Scientist: The target is the molecular chaperone DnaJ from Lachnospiraceae: MHIDVETKFEVGQEVFLIKKDRKVIENKEKCKICNGEGHIVFKGYTMSCPECEGSKYICVDSNIVDNYFTDKKPHTITSIGIKTTAKESKLTYMIDGKAYERKKVNENEIFATREEAENRCNELNKEVKGNGNR

The starting antibody Fv, numbered sequentially along each chain, is: VH: QVQLQESGPELVKPGASVKISCKASGYTFTDYDLSWVKQSNGKSLEWIGIIDPKEGQTNYNQKFKGKATLTVDQASSTAYMQLNSLTSEDSAVYYCVRGRDSFSGLDYWGQGTTLTVSS VL: DIVLTQSPSSIYASLGERVTLTCKASQDIDWELNWFQQKPGKSPKTLIYRDDVLNDGVPSRFSGGGSGQDYSLTISSLEFEDIGIYYCLQDDEAPFTFGGGTRLEIK

Backbone model:
């Protein structure tokens, strides 16, 4: 069987990976038990505040904010897989992984140049900022 | 609030196996990797390995291949580390540690599991 | 394996002082450097990941910075609660490796 497939990226090509960092933004209030001191004085003894355990604050609610960024170093595509069904062929890209020998990535997460990756991160971060107003 | 709750202390005999659990809460379990770290004598730190709970992919420090096996149960949001053929050198505190965003950052530590291997 | 060398091994400093800890890697680690604090008998607490990103709930007096092989952690004004041992950790390349630690004490 002969299969011709055109791919957006090639094995051995350097690509730039975008990633998502999910920050939890906590709304904090001063701990009322220790009045923000982190400790209490009880009958002449100083001890860690039993409520905030020294943190001086209590989290009253939180929000999740996504931040997209790109790795500083490029990655190398190590293999391209093809899964073919009756309806379609789907491409799977593998890159050299930092923590793993090979890591599967989606095509929309990798870019041929740093500039393209950074521009995409800026677009995604703009969407988060515009939607994340509170 | 992100929490990693490890199983309690273990006292075991040489040659036995142990399975340490790490139950995650406060975040989507499959969105973050988990690493395991050994701390000996309250200071020496060694990375044991990492697991991607979504894909099941693992990578081990060569020093721990054959010693440690990492698994997850997505349904219970729990990671496991099995340590085999225990010796006194395996006595340590073991931490599970969350990897921030699959590829980078180790941001939240479990409370640690003390393992004592004694005859 | 990437070797991380922390210096100094110990710091004795006064409350309110600016304190800087360093971590040198044996190769370029692309800002994949974490800092964490461990107090006696406690589990570690990550302060900074990815070189300069402050972890959730960490006071703004902590900051990180660096590039290539050279990274630092700065405490702008030392507080009593900052006593402990500080470790760096690279997660650029497996196996992930740790520095030997810097002990911080208050005079």
């Amino acid at each position: 069987m002969h299969i011709d497939v055109e791919t957006k990226f090639e094995v051995g090509q350097e690509v730039f990976l975008i990633k998502k960092d999910r920050k939890v933004i906590e709304n904090k209030e001063k701990c009322k038990i220790c009045n923000g001191e982190g400790h209490i004085v009880f009958k002449g003894y100083t001890m860690s505040c039993p409520e905030c355990e020294g943190s001086k604050y209590i989290c009253v609610d939180s929000n999740i904010v996504d931040n997209y960024f790109t790795d500083k170093k490029p990655h190398t595509i190590t293999s391209i897989g093809i899964k073919t069904t009756a309806k379609e062929s789907k491409l799977t890209y593998m890159i050299d992984g930092k923590a793993y020998e090979r890591k599967k990535v989606n095509e929309n997460e990798i870019f041929a140049t740093r500039e393209e990756a950074e521009n995409r991160c800026n677009e995604l971060n703009k969407e988060v900022k515009g939607n994340g107003n509170r | 609030q992100v929490q990693l709750q490890e199983s309690g202390p273990e006292l075991v005999k040489p040659g036995a196996s142990v399975k340490i659990s790490c139950k995650a809460s406060g975040y989507t379990f499959t969105d973050y990797d988990l690493s395991w770290v050994k701390q000996s004598n309250g200071k020496s730190l060694e990375w044991i390995g990492i697991i991607d709970p979504k894909e099941g992919q693992t990578n081990y420090n060569q020093k721990f291949k054959g010693k440690a096996t990492l698994t997850v149960d997505q349904a219970s949001s729990t990671a496991y580390m099995q340590l085999n053929s225990l010796t006194s050198e395996d006595s340590a505190v073991y931490y599970c540690v969350r990897g921030r965003d699959s590829f980078s950052g180790l941001d939240y530590w479990g409370q640690g599991t003390t393992l004592t291997v004694s005859s | 394996d990437i070797v991380l060398t922390q210096s100094p091994s110990s710091i004795y400093a006064s409350l309110g002082e600016r304190v800087t800890l360093t971590c040198k890697a044996s190769q370029d680690i692309d800002w994949e450097l974490n800092w964490f604090q461990q107090k006696p008998g406690k589990s570690p607490k990550t302060l900074i990941y990815r070189d300069d990103v402050l972890n959730d709930g960490v006071p703004s007096r902590f900051s990180g910075g660096g590039s290539g092989q050279d990274y630092s952690l700065t405490i702008s004004s030392l507080e009593f609660e900052d006593i402990g041992i500080y470790y760096c950790l690279q997660d650029d390349e497996a196996p992930f490796t740790f520095g030997g630690g810097t002990r911080l004490e208050i005079k």

All structures here, and all verdicts on whether binding rises, falls or holds, are computed rather than measured.

How do VH D52S with VL D30N, R50S and L54Y change affinity?

Colleague: They probably lower it. Originally, VH Asp52 sits against target Tyr100, while VL Asp30 touches target Lys72 and Lys73, VL Arg50 meets target Phe69, and VL Leu54 hydrogen-bonds through its backbone to target Lys23. The variant has no reliable pose, so the cause is unclear and the starting design stays.

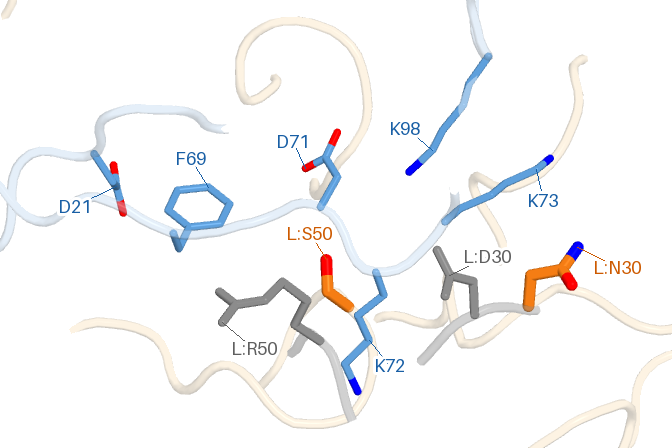
VL D30N and R50S near target Phe69, Lys72 and Lys73, with old side chains gray, new ones orange and target residues blue. Each close-up shows one of several predicted models, with close polar atoms joined by dashes; the text follows the consensus of the predictions, so the two can differ.

Scientist: Do VH D101S and VL L54Y strengthen the hold?

Colleague: No, predicted binding weakens. VH Asp101, in CDR-H3, lies against target Lys19, where serine offers no complementary charge. Both rounds include L54Y, but never alone, and again no dependable pose explains the loss.

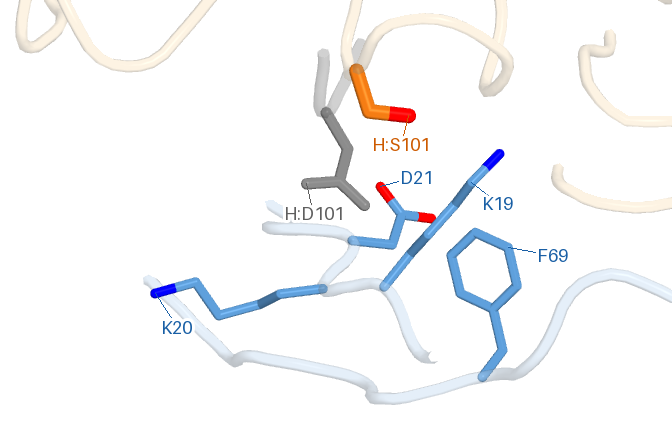
VH D101S, overlaid on the earlier pose, near target Lys19 and Asp21.

Scientist: Would a variant with VH S102E and S104Y plus VL W31D and E93K bind better or worse?

Colleague: Better, by prediction, making it the best design so far. In CDR-H3, two largely idle serines give way to longer side chains: Glu102 reaches target Gly97 through Ala99 and Lys103, while Tyr104 rests on target Asp21 and hydrogen-bonds to the Lys20 backbone. VL Asp31 adds a salt bridge to target Lys72, which tryptophan only leaned on. VL Lys93 merely grazes target Lys98. Added reach and charge pairing plausibly help together.

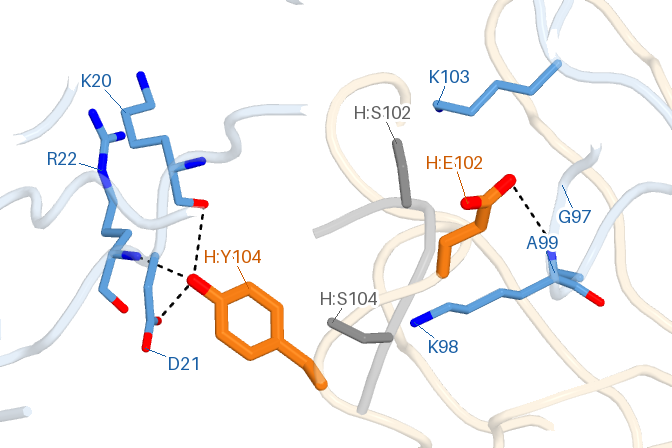
VH S102E and S104Y, with the old binder overlaid on the new pose, near target Lys20, Asp21 and Lys98.

Scientist: Do VH Q57R and VL E32D reduce affinity?

Colleague: No, predicted affinity increases, and both are carried forward. VH Arg57, in CDR-H2, keeps glutamine's contact with target Tyr100 and restores a hydrogen bond to the target Arg102 backbone. The shorter VL Asp32 retains the salt bridge to target Lys98. Elsewhere, VH Arg100 regains its pairing with target Asp21 and VL Asp92 picks up Lys98, though VH Glu102 loses its grip. The benefit may be partly indirect.

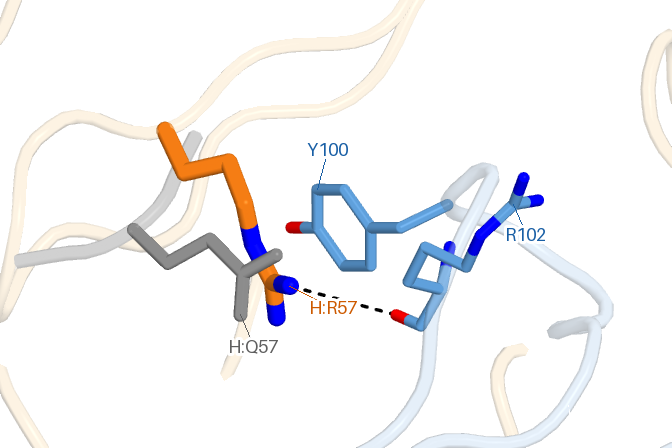
VH Q57R beside target Tyr100 and Arg102.

Scientist: What do VH R57K and F103Y with VL Y49D and D92E do to affinity?

Colleague: They probably lower it sharply. VH Lys57 and VL Glu92 preserve their predecessors' contacts, and VH Tyr103 gains some, including target Lys19 and Asp96. But VL framework residue Tyr49 loses its hydrogen bond and packing with target Asp21, and the pose shifts. Putting an acid near another acid is a plausible culprit.

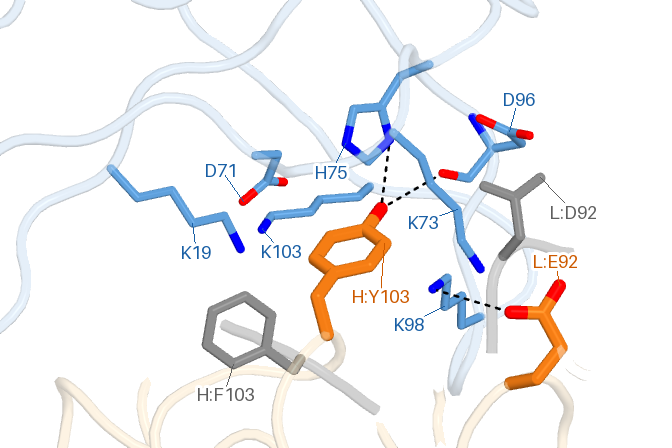
VH F103Y and VL D92E near target Lys19, Lys73, Asp96 and Lys98.

Scientist: Do VH G99T and VL N55M tighten binding?

Colleague: No, predicted binding stays roughly where it was, and neither is kept. These CDR-H3 and CDR-L2 positions make no lasting target contact before or after. VL Leu54 loses its backbone bond to target Lys23, apparently at little cost.

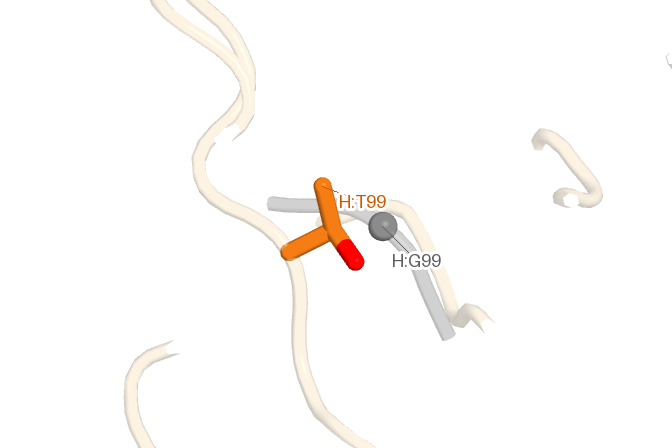
VH G99T, with no target residue close enough to draw.

Scientist: Is VH D101Q with VL V53I and D91T better or worse than the best design so far?

Colleague: Neither, it is predicted to be about the same, so it is set aside. VH position 101 is off the target with either residue, VL Ile53 only brushes target Lys23, and VL Thr91 grazes target Lys98 as aspartate did. New CDR-H3 contacts with target Lys19 and Lys98 may offset lost packing on target Tyr100 and Asp21.

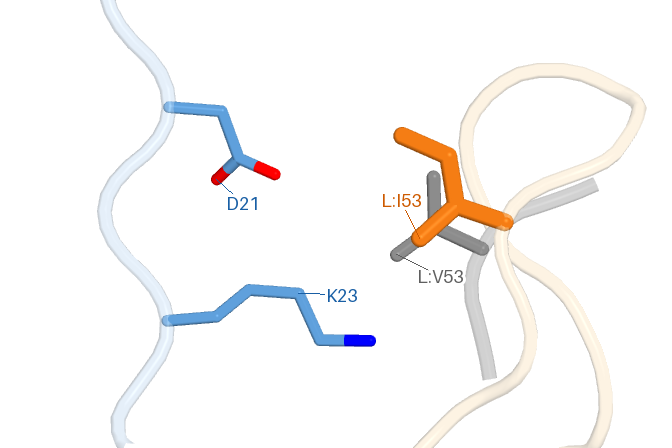
VL V53I near target Asp21 and Lys23.

Scientist: Do VH R100T with VL V53I and K93A cost affinity?

Colleague: Yes, modelled affinity decreases. VH Arg100 forms a salt bridge with target Asp21 and a hydrogen bond to the Arg22 backbone. Short, neutral threonine makes neither, and the pose moves. VL Ile53 now rests on target Lys23 and VL position 93 stays marginal, so losing arginine is the likeliest cause.

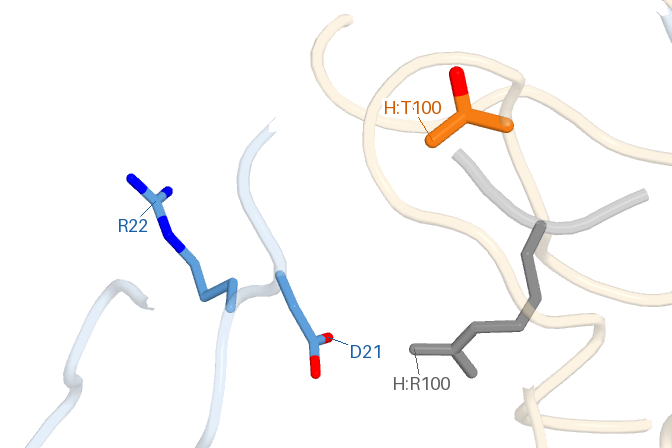
VH R100T near target Asp21 and Arg22.

Scientist: How do VH T58P and E102Y with VL Y49E and D92N affect binding?

Colleague: They probably weaken it greatly, and no trustworthy pose emerges. VH Thr58 and Glu102 contribute little direct contact beforehand. However, asparagine lacks the charge that pairs VL Asp92 with target Lys73 and Lys98, and an acid again replaces VL Tyr49 beside target Asp21. Either could hurt, as could proline's constraint on the backbone.

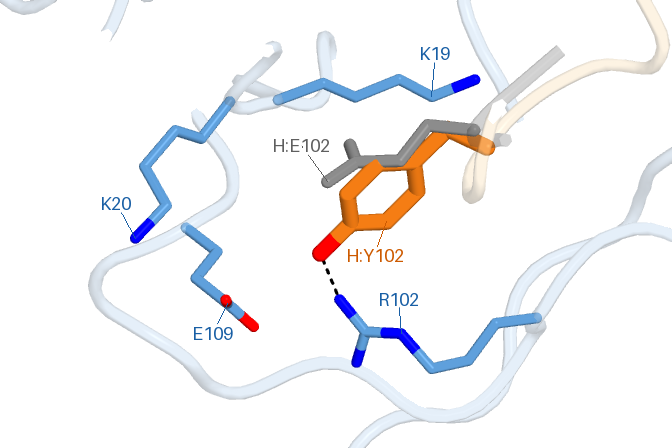
VH E102Y near target Lys19, Lys20, Arg102 and Glu109.

Scientist: Do VH D101Q with VL N55M and D91T strengthen binding?

Colleague: Yes, predicted binding strengthens, and this becomes the best design so far. Direct contacts don't explain it: VH Gln101 and VL Met55 stay off the target, and VL Thr91 still just skims target Lys98. Nearby, VH Glu102 gains a backbone bond to target Lys19 and VH Tyr104 settles against Lys98. Those gains also appear in the neutral round with V53I in place of N55M, but there packing on target Tyr100 and Asp21 is lost. The combination seems to matter.

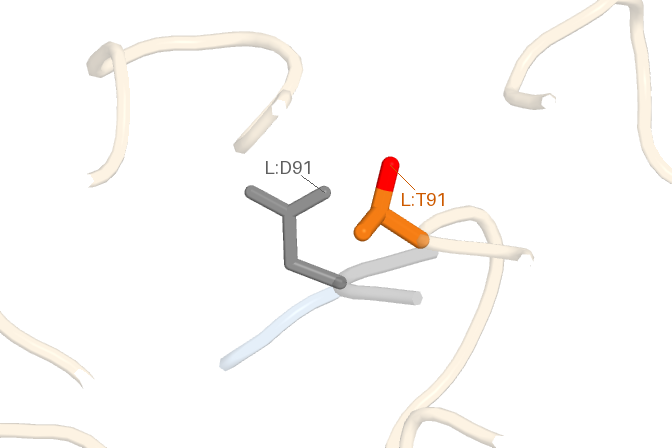
VL D91T, with no target residue close enough to draw.

Scientist: Suppose I order VH Y104F with VL Y49W. Better or worse?

Colleague: Worse; predicted binding drops. VH Phe104 preserves tyrosine's packing across target Lys98, Ala99 and Tyr100. VL Trp49 still covers target Asp21 but loses the hydrogen bond, suggesting that tyrosine's hydroxyl matters there beyond its ring.

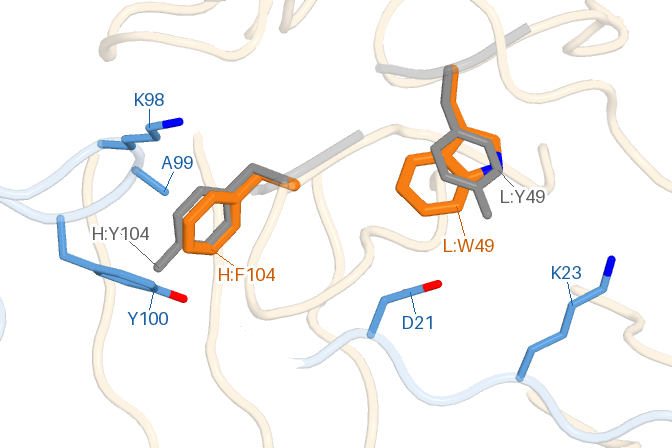
VH Y104F and VL Y49W near target Asp21, Lys98, Ala99 and Tyr100.

Scientist: Do VL Y49R and A94E reduce affinity?

Colleague: Yes, computed affinity falls steeply, with no credible pose. Arginine might seem to suit target Asp21, but it removes Tyr49's ring and could repel target Lys23. VL Ala94, in CDR-L3, fits against target Ala99 and bonds backbone to backbone with Lys98, so glutamate may crowd that spot.

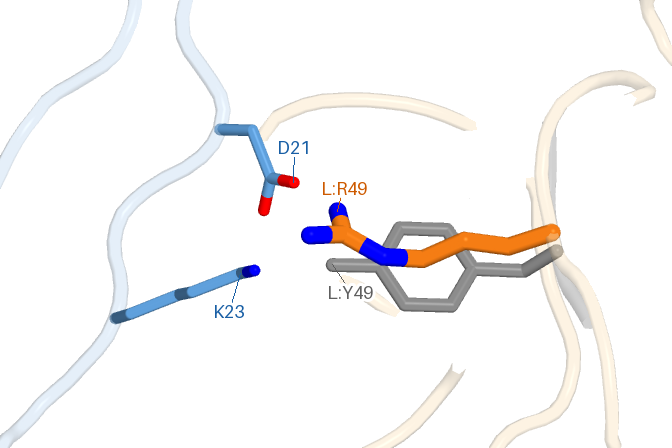
VL Y49R, overlaid on the earlier pose, near target Asp21 and Lys23.

Scientist: How do VH F103W and VL D30E change affinity?

Colleague: They probably lower it. VH Trp103 lies on target Asp21 and Phe69 just as phenylalanine does. In CDR-L1, Asp30 hydrogen-bonds to the backbone of target Lys72 and Lys73; glutamate loses those bonds yet remains near the like-charged target Asp71. VL Asp92 also loses Lys73, though VL Asp28 pairs with it. The shorter acid appears to fit this loop better.

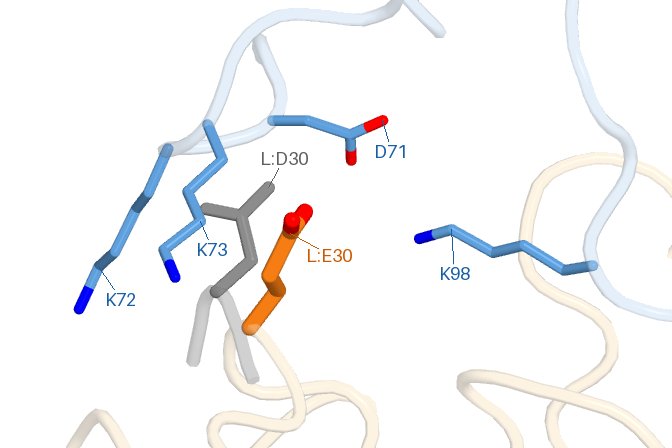
VL D30E near target Asp71, Lys72 and Lys73.

Scientist: Do VH I50V with VL D28F, D32N and Y49H improve the hold?

Colleague: No, predicted binding is far weaker. The smaller VH Val50 loses target Ala99, neutral VL Asn32 gives up the salt bridge to target Lys98, and VL His49 hardly reaches target Asp21. VH Arg100 loses Asp21 too. VL Phe28 keeps its backbone bond to target Lys73 and adds contact with Lys72, but that apparently cannot compensate.

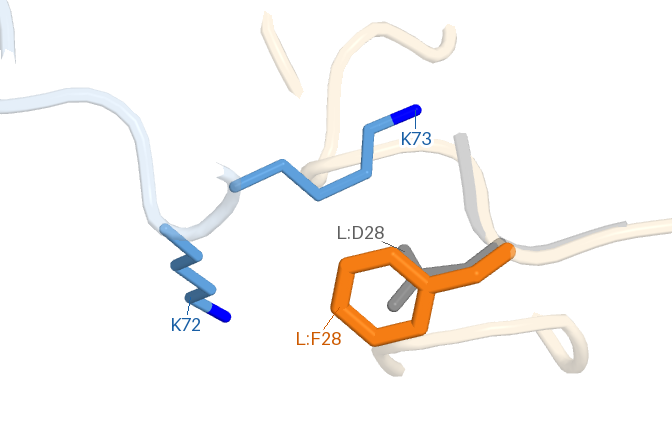
VL D28F, with the old binder overlaid on the new pose, near target Lys72 and Lys73.

Scientist: Would VH Y32L with T58F bind better or worse?

Colleague: Neither, the prediction is about level, so they are not kept. VH Tyr32 only brushes target Arg22, and leucine lets go of it. VH position 58 stays at the fringe of target Tyr100 with either side chain. Both look peripheral.

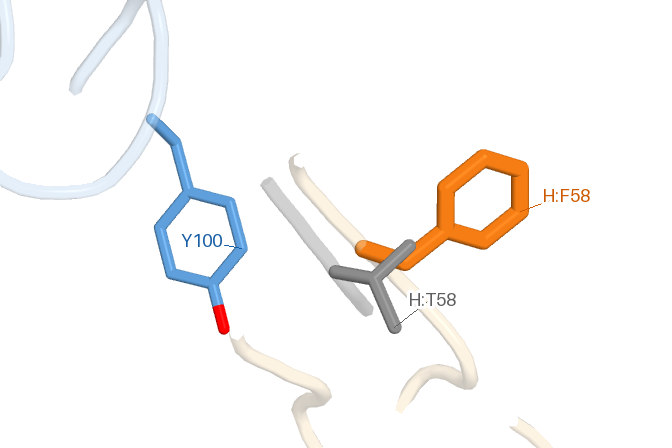
VH T58F near target Tyr100.

Scientist: Do VH Y104N and VL T91K lower affinity?

Colleague: Yes, predicted affinity drops heavily. Asparagine cannot reproduce VH Tyr104's broad contact with target Lys98 through Tyr100, and VL Lys91 makes no stable contact, perhaps repelled by Lys98. The pose shifts, and VH Asp33 and Asp52 lose their hydrogen bonds to target Tyr100. Either change could be responsible.

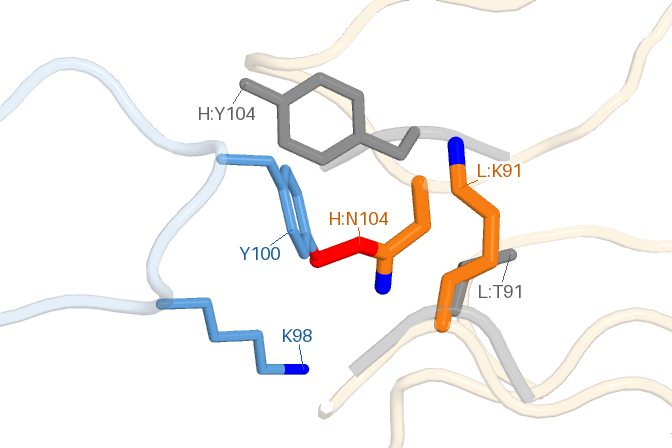
VH Y104N and VL T91K, with the old binder overlaid on the new pose, near target Lys98 and Tyr100.

Scientist: Which design comes out best overall?

Colleague: The one carrying VH Q57R, D101Q, S102E and S104Y with VL W31D, E32D, N55M, D91T and E93K. It is predicted to bind far better than the start, with moderate confidence in its interface: VH: QVQLQESGPELVKPGASVKISCKASGYTFTDYDLSWVKQSNGKSLEWIGIIDPKEGRTNYNQKFKGKATLTVDQASSTAYMQLNSLTSEDSAVYYCVRGRQEFYGLDYWGQGTTLTVSS VL: DIVLTQSPSSIYASLGERVTLTCKASQDIDDDLNWFQQKPGKSPKTLIYRDDVLMDGVPSRFSGGGSGQDYSLTISSLEFEDIGIYYCLQTDKAPFTFGGGTRLEIK

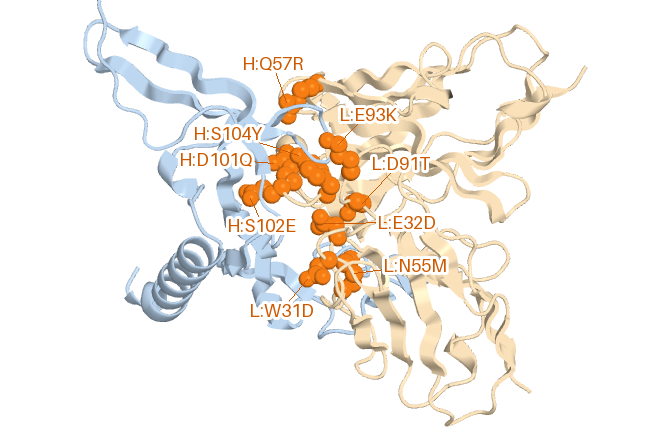
The final complex, with target pale blue, binder pale orange and side chains that differ from the start as orange spheres.

Scientist: So what does this target want from a binder?

Colleague: The predictions favor covering three patches, though changes always come in groups, so individual roles are inferred. Target Ala99 and Tyr100 suit packing from VH Ile50, Arg57 and an aromatic at VH 104, plus VL Ala94 and Phe96, with hydrogen bonds from VH Asp33, Asp52 and Asn59. Target Lys72, Lys73 and Lys98 suit short acids at VL 30, 31, 32 and 92. Target Asp21 suits positive charge from VH Arg100 and VL Arg50, alongside VH Phe103 and the ring and hydroxyl of VL Tyr49.

They disfavor replacing VL Tyr49, since every variant doing so fares worse. They also argue against shortening VH Arg100, losing the ring at VH 104, lengthening VL Asp30, neutralizing the acids facing the target's lysines, or placing a lysine beside target Lys98 at VL 91.